# Fitting a helical minibinder to MsrA

The surface this binder covers lies mostly near the C-terminus of bacterial peptide methionine sulfoxide reductase, MsrA. It is built from helices and a connecting loop, with nonpolar side chains among polar and charged ones.

Target sequence: MAQKELIVGGGCFWCTEAVFELLRGVSDVESGYANGDVPNPDYRMICGGDTGYAEVIRITYDDEIIDLDTLFDVFFATHNPTTLNRQGADEGTQYRSCICYEDEGTLKAAKRAIERAQADYNDPIVTTLEPLRNYYPAEDYHQDYYRQNPMQGYCNAVIPPKIVKLIEKFSDKVT

Starting binder sequence, 74 residues: MKELRRILLRLMVAFYRSYKKRYPSLSPEKREKFMEEMNILFAEALKALKSGKEEDIKDVIKKFIDLFYEILKQ

Co-folded model of the target and the binder:
Amino acid sequence: MAQKELIVGGGCFWCTEAVFELLRGVSDVESGYANGDVPNPDYRMICGGDTGYAEVIRITYDDEIIDLDTLFDVFFATHNPTTLNRQGADEGTQYRSCICYEDEGTLKAAKRAIERAQADYNDPIVTTLEPLRNYYPAEDYHQDYYRQNPMQGYCNAVIPPKIVKLIEKFSDKVT
Amino acid sequence: MKELRRILLRLMVAFYRSYKKRYPSLSPEKREKFMEEMNILFAEALKALKSGKEEDIKDVIKKFIDLFYEILKQ
Repeated sequence: MAQKELIVGGGCFWCTEAVFELLRGVSDVESGYANGDVPNPDYRMICGGDTGYAEVIRITYDDEIIDLDTLFDVFFATHNPTTLNRQGADEGTQYRSCICYEDEGTLKAAKRAIERAQADYNDPIVTTLEPLRNYYPAEDYHQDYYRQNPMQGYCNAVIPPKIVKLIEKFSDKVT
Repeated sequence: MKELRRILLRLMVAFYRSYKKRYPSLSPEKREKFMEEMNILFAEALKALKSGKEEDIKDVIKKFIDLFYEILKQ
């Protein structure tokens, strides 16, 4: 088992977490904060939109079961990567589409994935490709949020259609 | 197990499609009821699929089938 990690932001991390947990080969999805300007952030600080942090997930996966190209293809299919510093109704730099890379292989794969994904979008993909600077796990109550809080808020209206799209487009990766 | 996962995933998609198709004809009260129950079952499905236990997956499948019969009667 060759465990690898990938850190991406696609808007509210509750939504992104719910999607990636279904993928075969993904053993863990942790909600967190990446690439900001203050140490030890908490959710309240991030919500202000002025800390530089993105809401991200840290995906732990077995690269013998699921590859990086597939993870990126799922990423771009399940959020809108064309809206600068916004995902739907969530506005702010914390909701930016981003890929936080730790090596050149990940950066190159991300660039290729953007090229593949652009055909699905009329507007330019604006996903930022960022060297990972820092990462902090979000508070425990943010982890597995959708599974624990299925009747809460805005995310309840947007998560089912993302899950349905994942199942329909990537069926061999979720069974 | 692989078949049980496939069945549950298909039920999730099928129910969502049925809800969207019937949405215009549902009362506001029924729209909210089925949205809430769908999200509860989606969350239970994610738990069951992560656990990998056949009994958990079978339980959620049964609940989805029951919810499906409810919306089809509308």

The binder's first helix lies against target residues V164, I167 and E168, while its second runs across Y146, R147, P150, M151 and P160. Every structure described here is computed rather than measured, as is every verdict on binding. Each mutant is made from the best design so far, called the working design, and compared with it.

## 1. F42W

In the binder's second helix, F42 rests against target residues Y146, P160, I163 and V164. The edit F42W enlarges its aromatic side chain.

With this edit, predicted binding drops. The mutant has no reliable placement on the target, so its contacts cannot be read. The site may be too tight for tryptophan's double ring, and F42 is retained.

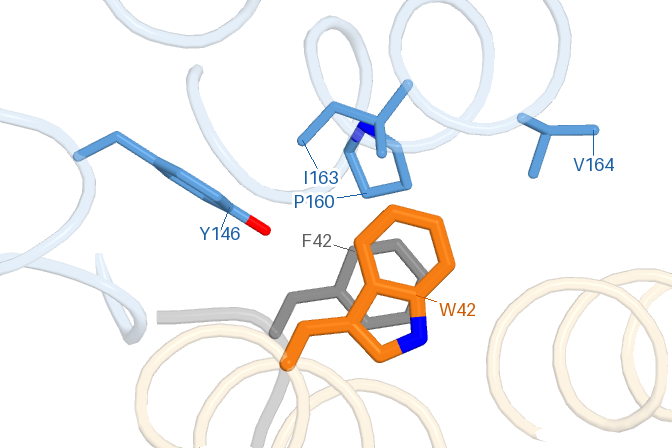
Binder edit F42W, with the old side chain in gray, the new one in orange, and target residues Y146, P160, I163 and V164 in blue. The close-ups each come from a single predicted structure, whose polar contacts are dashed; only those that persist from model to model count as bonds in the text.

## 2. I40M

I40, on the same binder helix, touches M151 in the target's loop. I40M trades a branched nonpolar side chain for a longer, more flexible one.

Set against the working design, the mutant matches it in predicted binding. M40 still meets target M151, although binder N39 loses its packing against target Y146. The loop contact seems tolerant of shape, but the edit is not adopted.

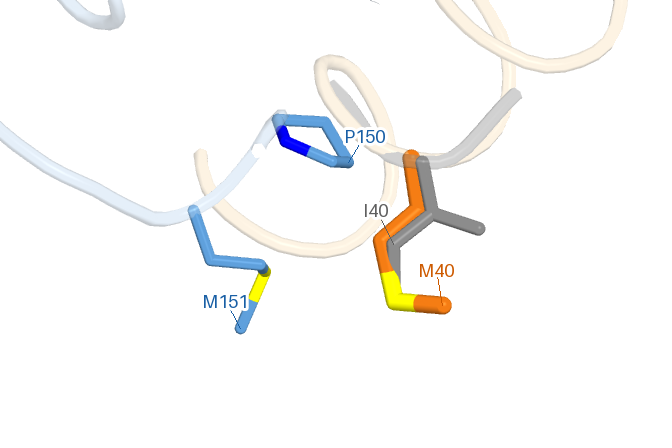
Binder edit I40M beside target residues P150 and M151.

## 3. E36Q

One helical turn earlier, binder E36 also lies against target M151. E36Q removes the negative charge while preserving size.

The computed outcome for engagement of the target is essentially no change. Q36 touches M151 as glutamate does, suggesting that this contact does not depend on charge. The working design keeps E36.

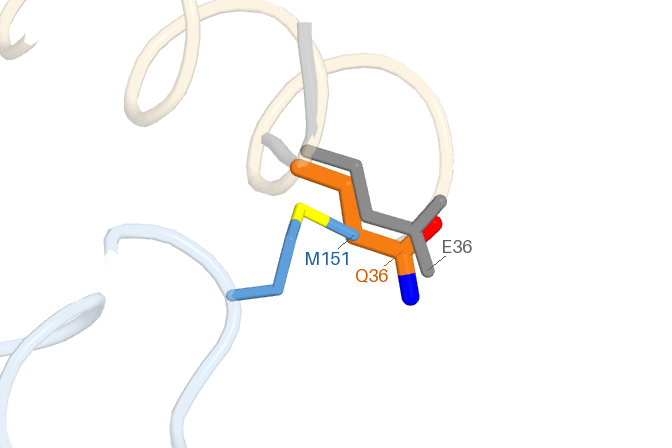
Binder edit E36Q beside target residue M151.

## 4. F42V

F42V puts a small, branched side chain in place of the binder ring that meets target Y146, P160, I163 and V164.

As modeled, the edit appears to impair binding severely, and no dependable pose emerges. Valine probably cannot span the surface that phenylalanine covers, and it is also less favorable in a helix. The edit is dropped.

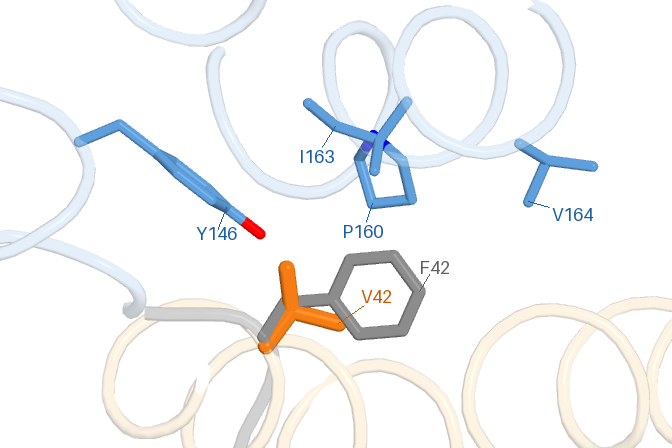
Binder edit F42V with target residues Y146, P160, I163 and V164.

## 5. V13I

On the binder's first helix, V13 nestles against target V164, I167 and E168. V13I lengthens one branch by a carbon.

Predicted binding falls, and the mutant's position on the target becomes uncertain. A plausible reading is that the helices already meet closely here, leaving little room for extra bulk. V13 stays.

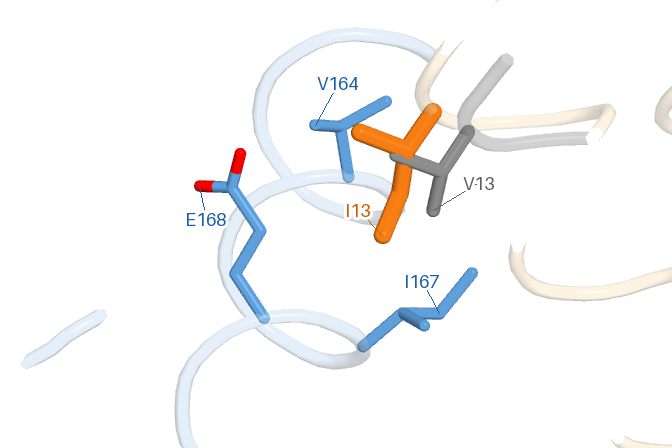
Binder edit V13I with target residues V164, I167 and E168.

## 6. L46E

L46, in the binder's second helix, contacts target L22, Y146 and R147. L46E replaces its hydrocarbon tip with a carboxylate.

In the computed comparison, the mutant stands about level with the working design. However, it docks differently: E46 lies against target A157, V158 and I159 and hydrogen bonds to the backbone of V158 and I159. The tie therefore does not show that glutamate suits leucine's original site, and the edit is not carried forward.

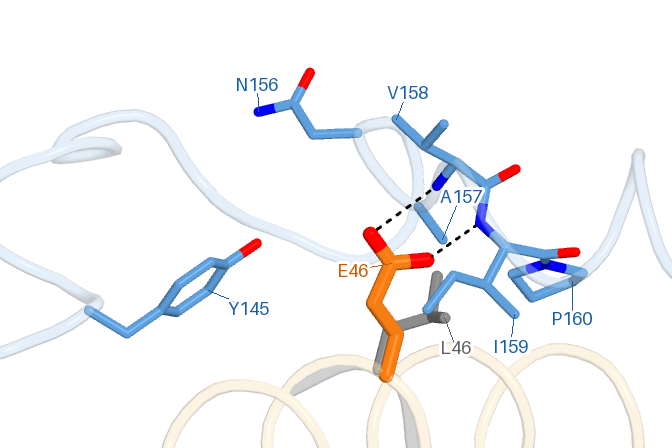
Binder edit L46E, with the old binder laid onto the new pose, near target residues including A157, V158 and I159.

## 7. E36D

E36D shortens the binder glutamate that touches target M151, keeping its charge.

The predicted effect on engagement is negligible. D36 still reaches M151. Together with E36Q, this suggests that neither length nor charge matters much to that contact, and the working design is unchanged.

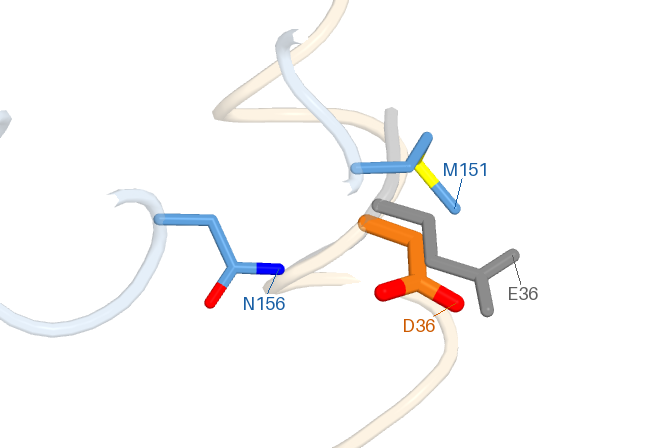
Binder edit E36D beside target residues M151 and N156.

## 8. L46R

L46R introduces a long, positive side chain where the binder's leucine meets target L22, Y146 and R147.

The modeled mutant appears to bind far more weakly, with no well-defined pose. Repulsion from target R147 could contribute, as could the cost of pressing a charged group against a partly nonpolar patch. Leucine is kept.

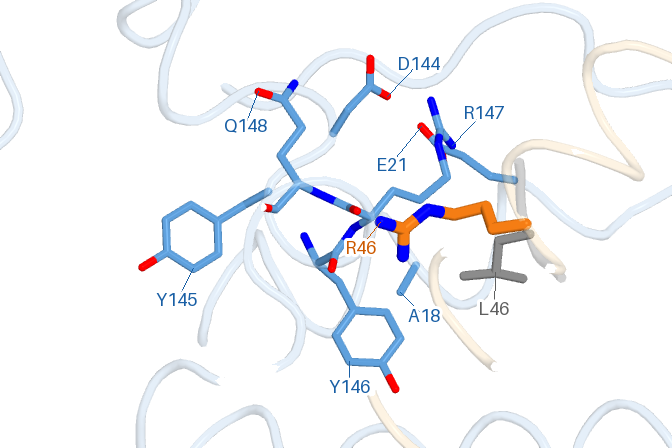
Binder edit L46R, laid onto the earlier design's pose, near target residues including E21, D144, Y146 and R147.

## 9. L46Q

L46Q offers the same target patch, L22, Y146 and R147, a polar but uncharged replacement for the binder's leucine.

Predicted binding drops sharply, again without a trustworthy placement, so charge alone is unlikely to explain this position. Glutamate, arginine and glutamine all fail to preserve the original pose reliably, which suggests that it depends on nonpolar packing here. L46 remains.

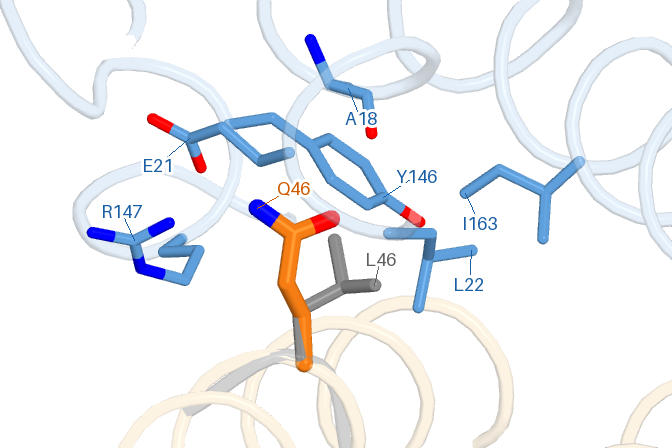
Binder edit L46Q, laid onto the earlier design's pose, near target residues including L22, Y146 and R147.

## 10. K50R

Farther along the second helix, binder K50 sits close to the similarly charged target R147. K50R spreads that positive charge over a broader group.

Against the working design, this mutant is a predicted tie. R50 hydrogen bonds to the backbone of target S27, and binder N39 gains a backbone hydrogen bond with target Y146. The like charges remain close, which may limit any benefit from the added bonds. The edit is set aside.

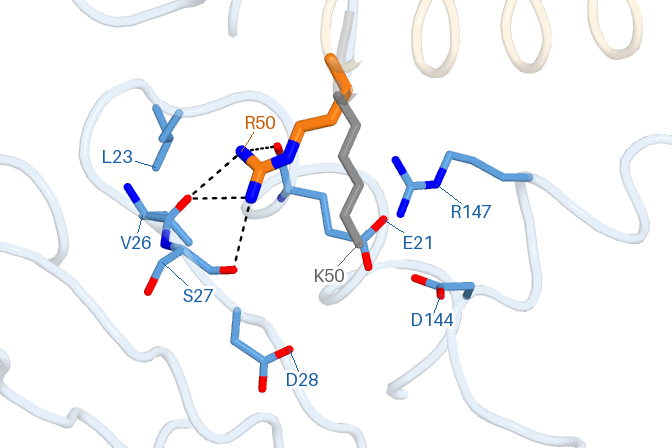
Binder edit K50R near target residues including S27 and R147.

## 11. F42L

F42L keeps the binder residue nonpolar but removes the ring that lies against target Y146, P160, I163 and V164.

The expected result for engagement is a large loss, and the binder cannot be placed with assurance. With leucine and valine both faring much worse, and tryptophan also worse, the site seems to favor a flat ring of phenylalanine's size. F42 stays.

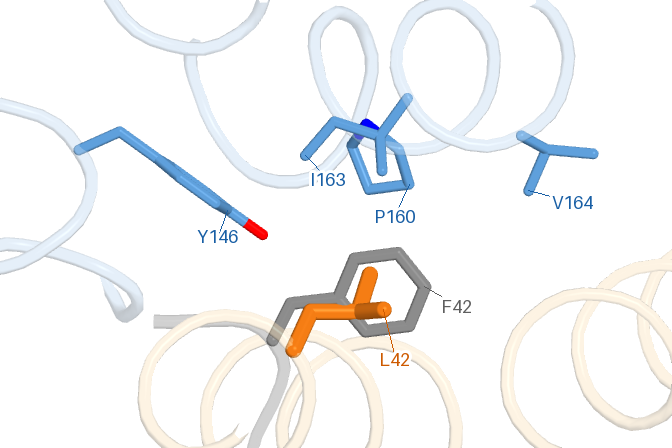
Binder edit F42L with target residues Y146, P160, I163 and V164.

## 12. I40V

I40V trims a carbon from the binder isoleucine next to target M151.

In the model, this edit appears to leave binding unaffected. V40 touches target P150 as well as M151. Valine, isoleucine and methionine thus seem interchangeable against this loop, and the working design keeps I40.

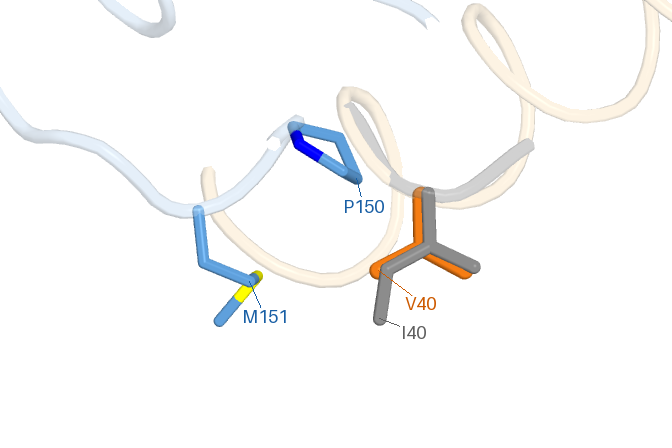
Binder edit I40V beside target residues P150 and M151.

## 13. N39G

N39, in the binder's second helix, lies against target Y146, P150 and N156, and hydrogen bonds to Y146 and the backbone of N156. N39G removes its side chain.

Predicted binding rises greatly. G39 makes a backbone hydrogen bond with target Y146, and contacts shift elsewhere. Binder I40 gains target P150, binder A43 exchanges target R147 for Y146, and binder R5 bonds to the backbone of target L22. Meanwhile, binder E36 and M38 lose their contacts with target M151 and P160, respectively.

Glycine usually destabilizes a helix, but here it may let the binder settle closer to the target. A side chain can make favorable contacts and still obstruct a better fit. This mutant becomes the working design.

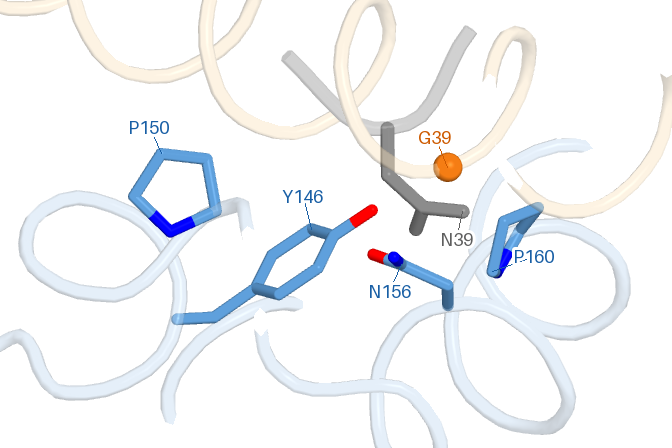
Binder edit N39G with target residues Y146, P150, N156 and P160.

## 14. E36Q

With G39 in place, binder E36 only grazes target N156. E36Q again swaps its carboxylate for an amide.

The computed outcome for engagement is an improvement. Q36 hydrogen bonds to target N156, binder M35 comes against N156 too, and binder R5 meets target T175. An amide can both donate and accept hydrogen bonds, which may suit this partner. Because the same edit makes no appreciable difference alongside N39, its benefit seems to depend on the fit that glycine allows. The working design now carries both edits.

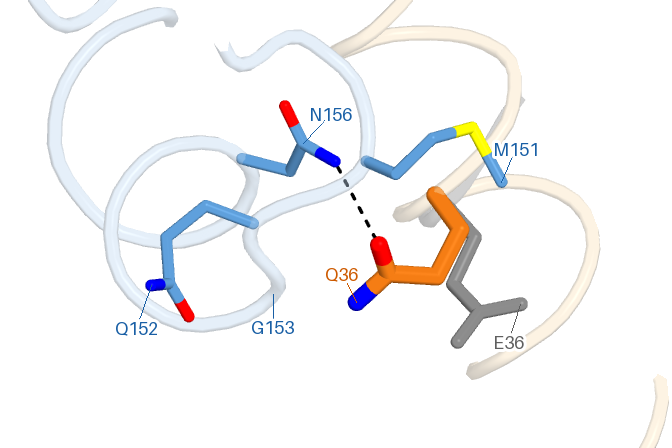
Binder edit E36Q with target residues M151, Q152, G153 and N156.

## 15. I7E

I7, in the binder's first helix, has no consistent contact with the target. I7E makes this nonpolar position acidic.

As modeled, the edit appears to impair binding. E7 has no lasting target partner either, so the contacts do not explain the loss. Packing within the binder may be disturbed, and I7 is retained.

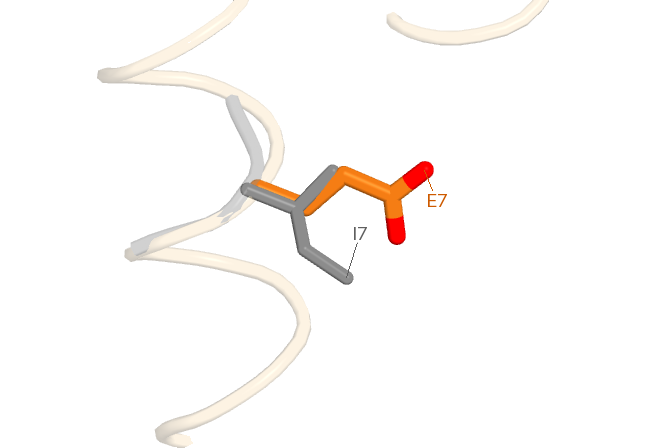
Binder edit I7E, with no target residue close enough to be drawn.

## What the MsrA surface asks of a binder

The best design overall carries N39G and E36Q. It has a well-defined modeled interface and is predicted to bind far better than the starting design.

Final binder sequence: MKELRRILLRLMVAFYRSYKKRYPSLSPEKREKFMQEMGILFAEALKALKSGKEEDIKDVIKKFIDLFYEILKQ

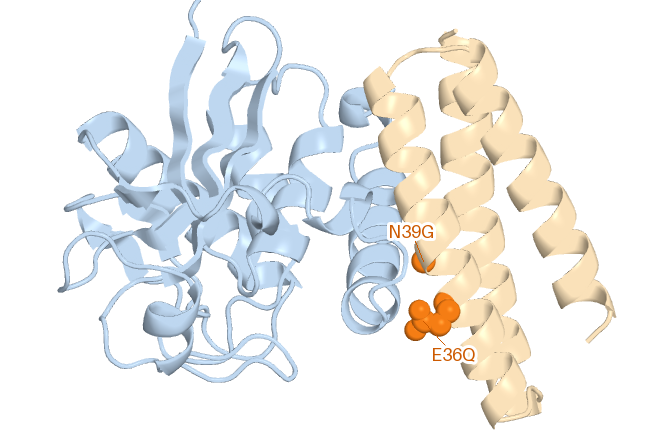
The whole final complex, with the target in pale blue, the binder in pale orange, and the changes N39G and E36Q as orange spheres.

The predictions favor a closely fitted nonpolar core. Binder position 42 does best with phenylalanine against target Y146, P160, I163 and V164. Position 46 favors leucine beside target L22, Y146 and R147, and position 13 favors valine over the larger isoleucine. Binder L9, M12 and Y16 extend this surface, R17 forms a salt bridge with target E168, and R5 bonds to the target backbone, although no mutant tests these residues.

Near the target's loop, the predictions favor glycine at binder position 39 and, with it, glutamine at 36 to reach target N156. Binder position 40 accepts several nonpolar shapes, and position 50 takes lysine or arginine. The models argue against resizing or removing the ring at 42, adding bulk at 13, placing polar groups at 46 if this pose is to be kept, and putting an acid at 7, even though that position does not steadily touch the target.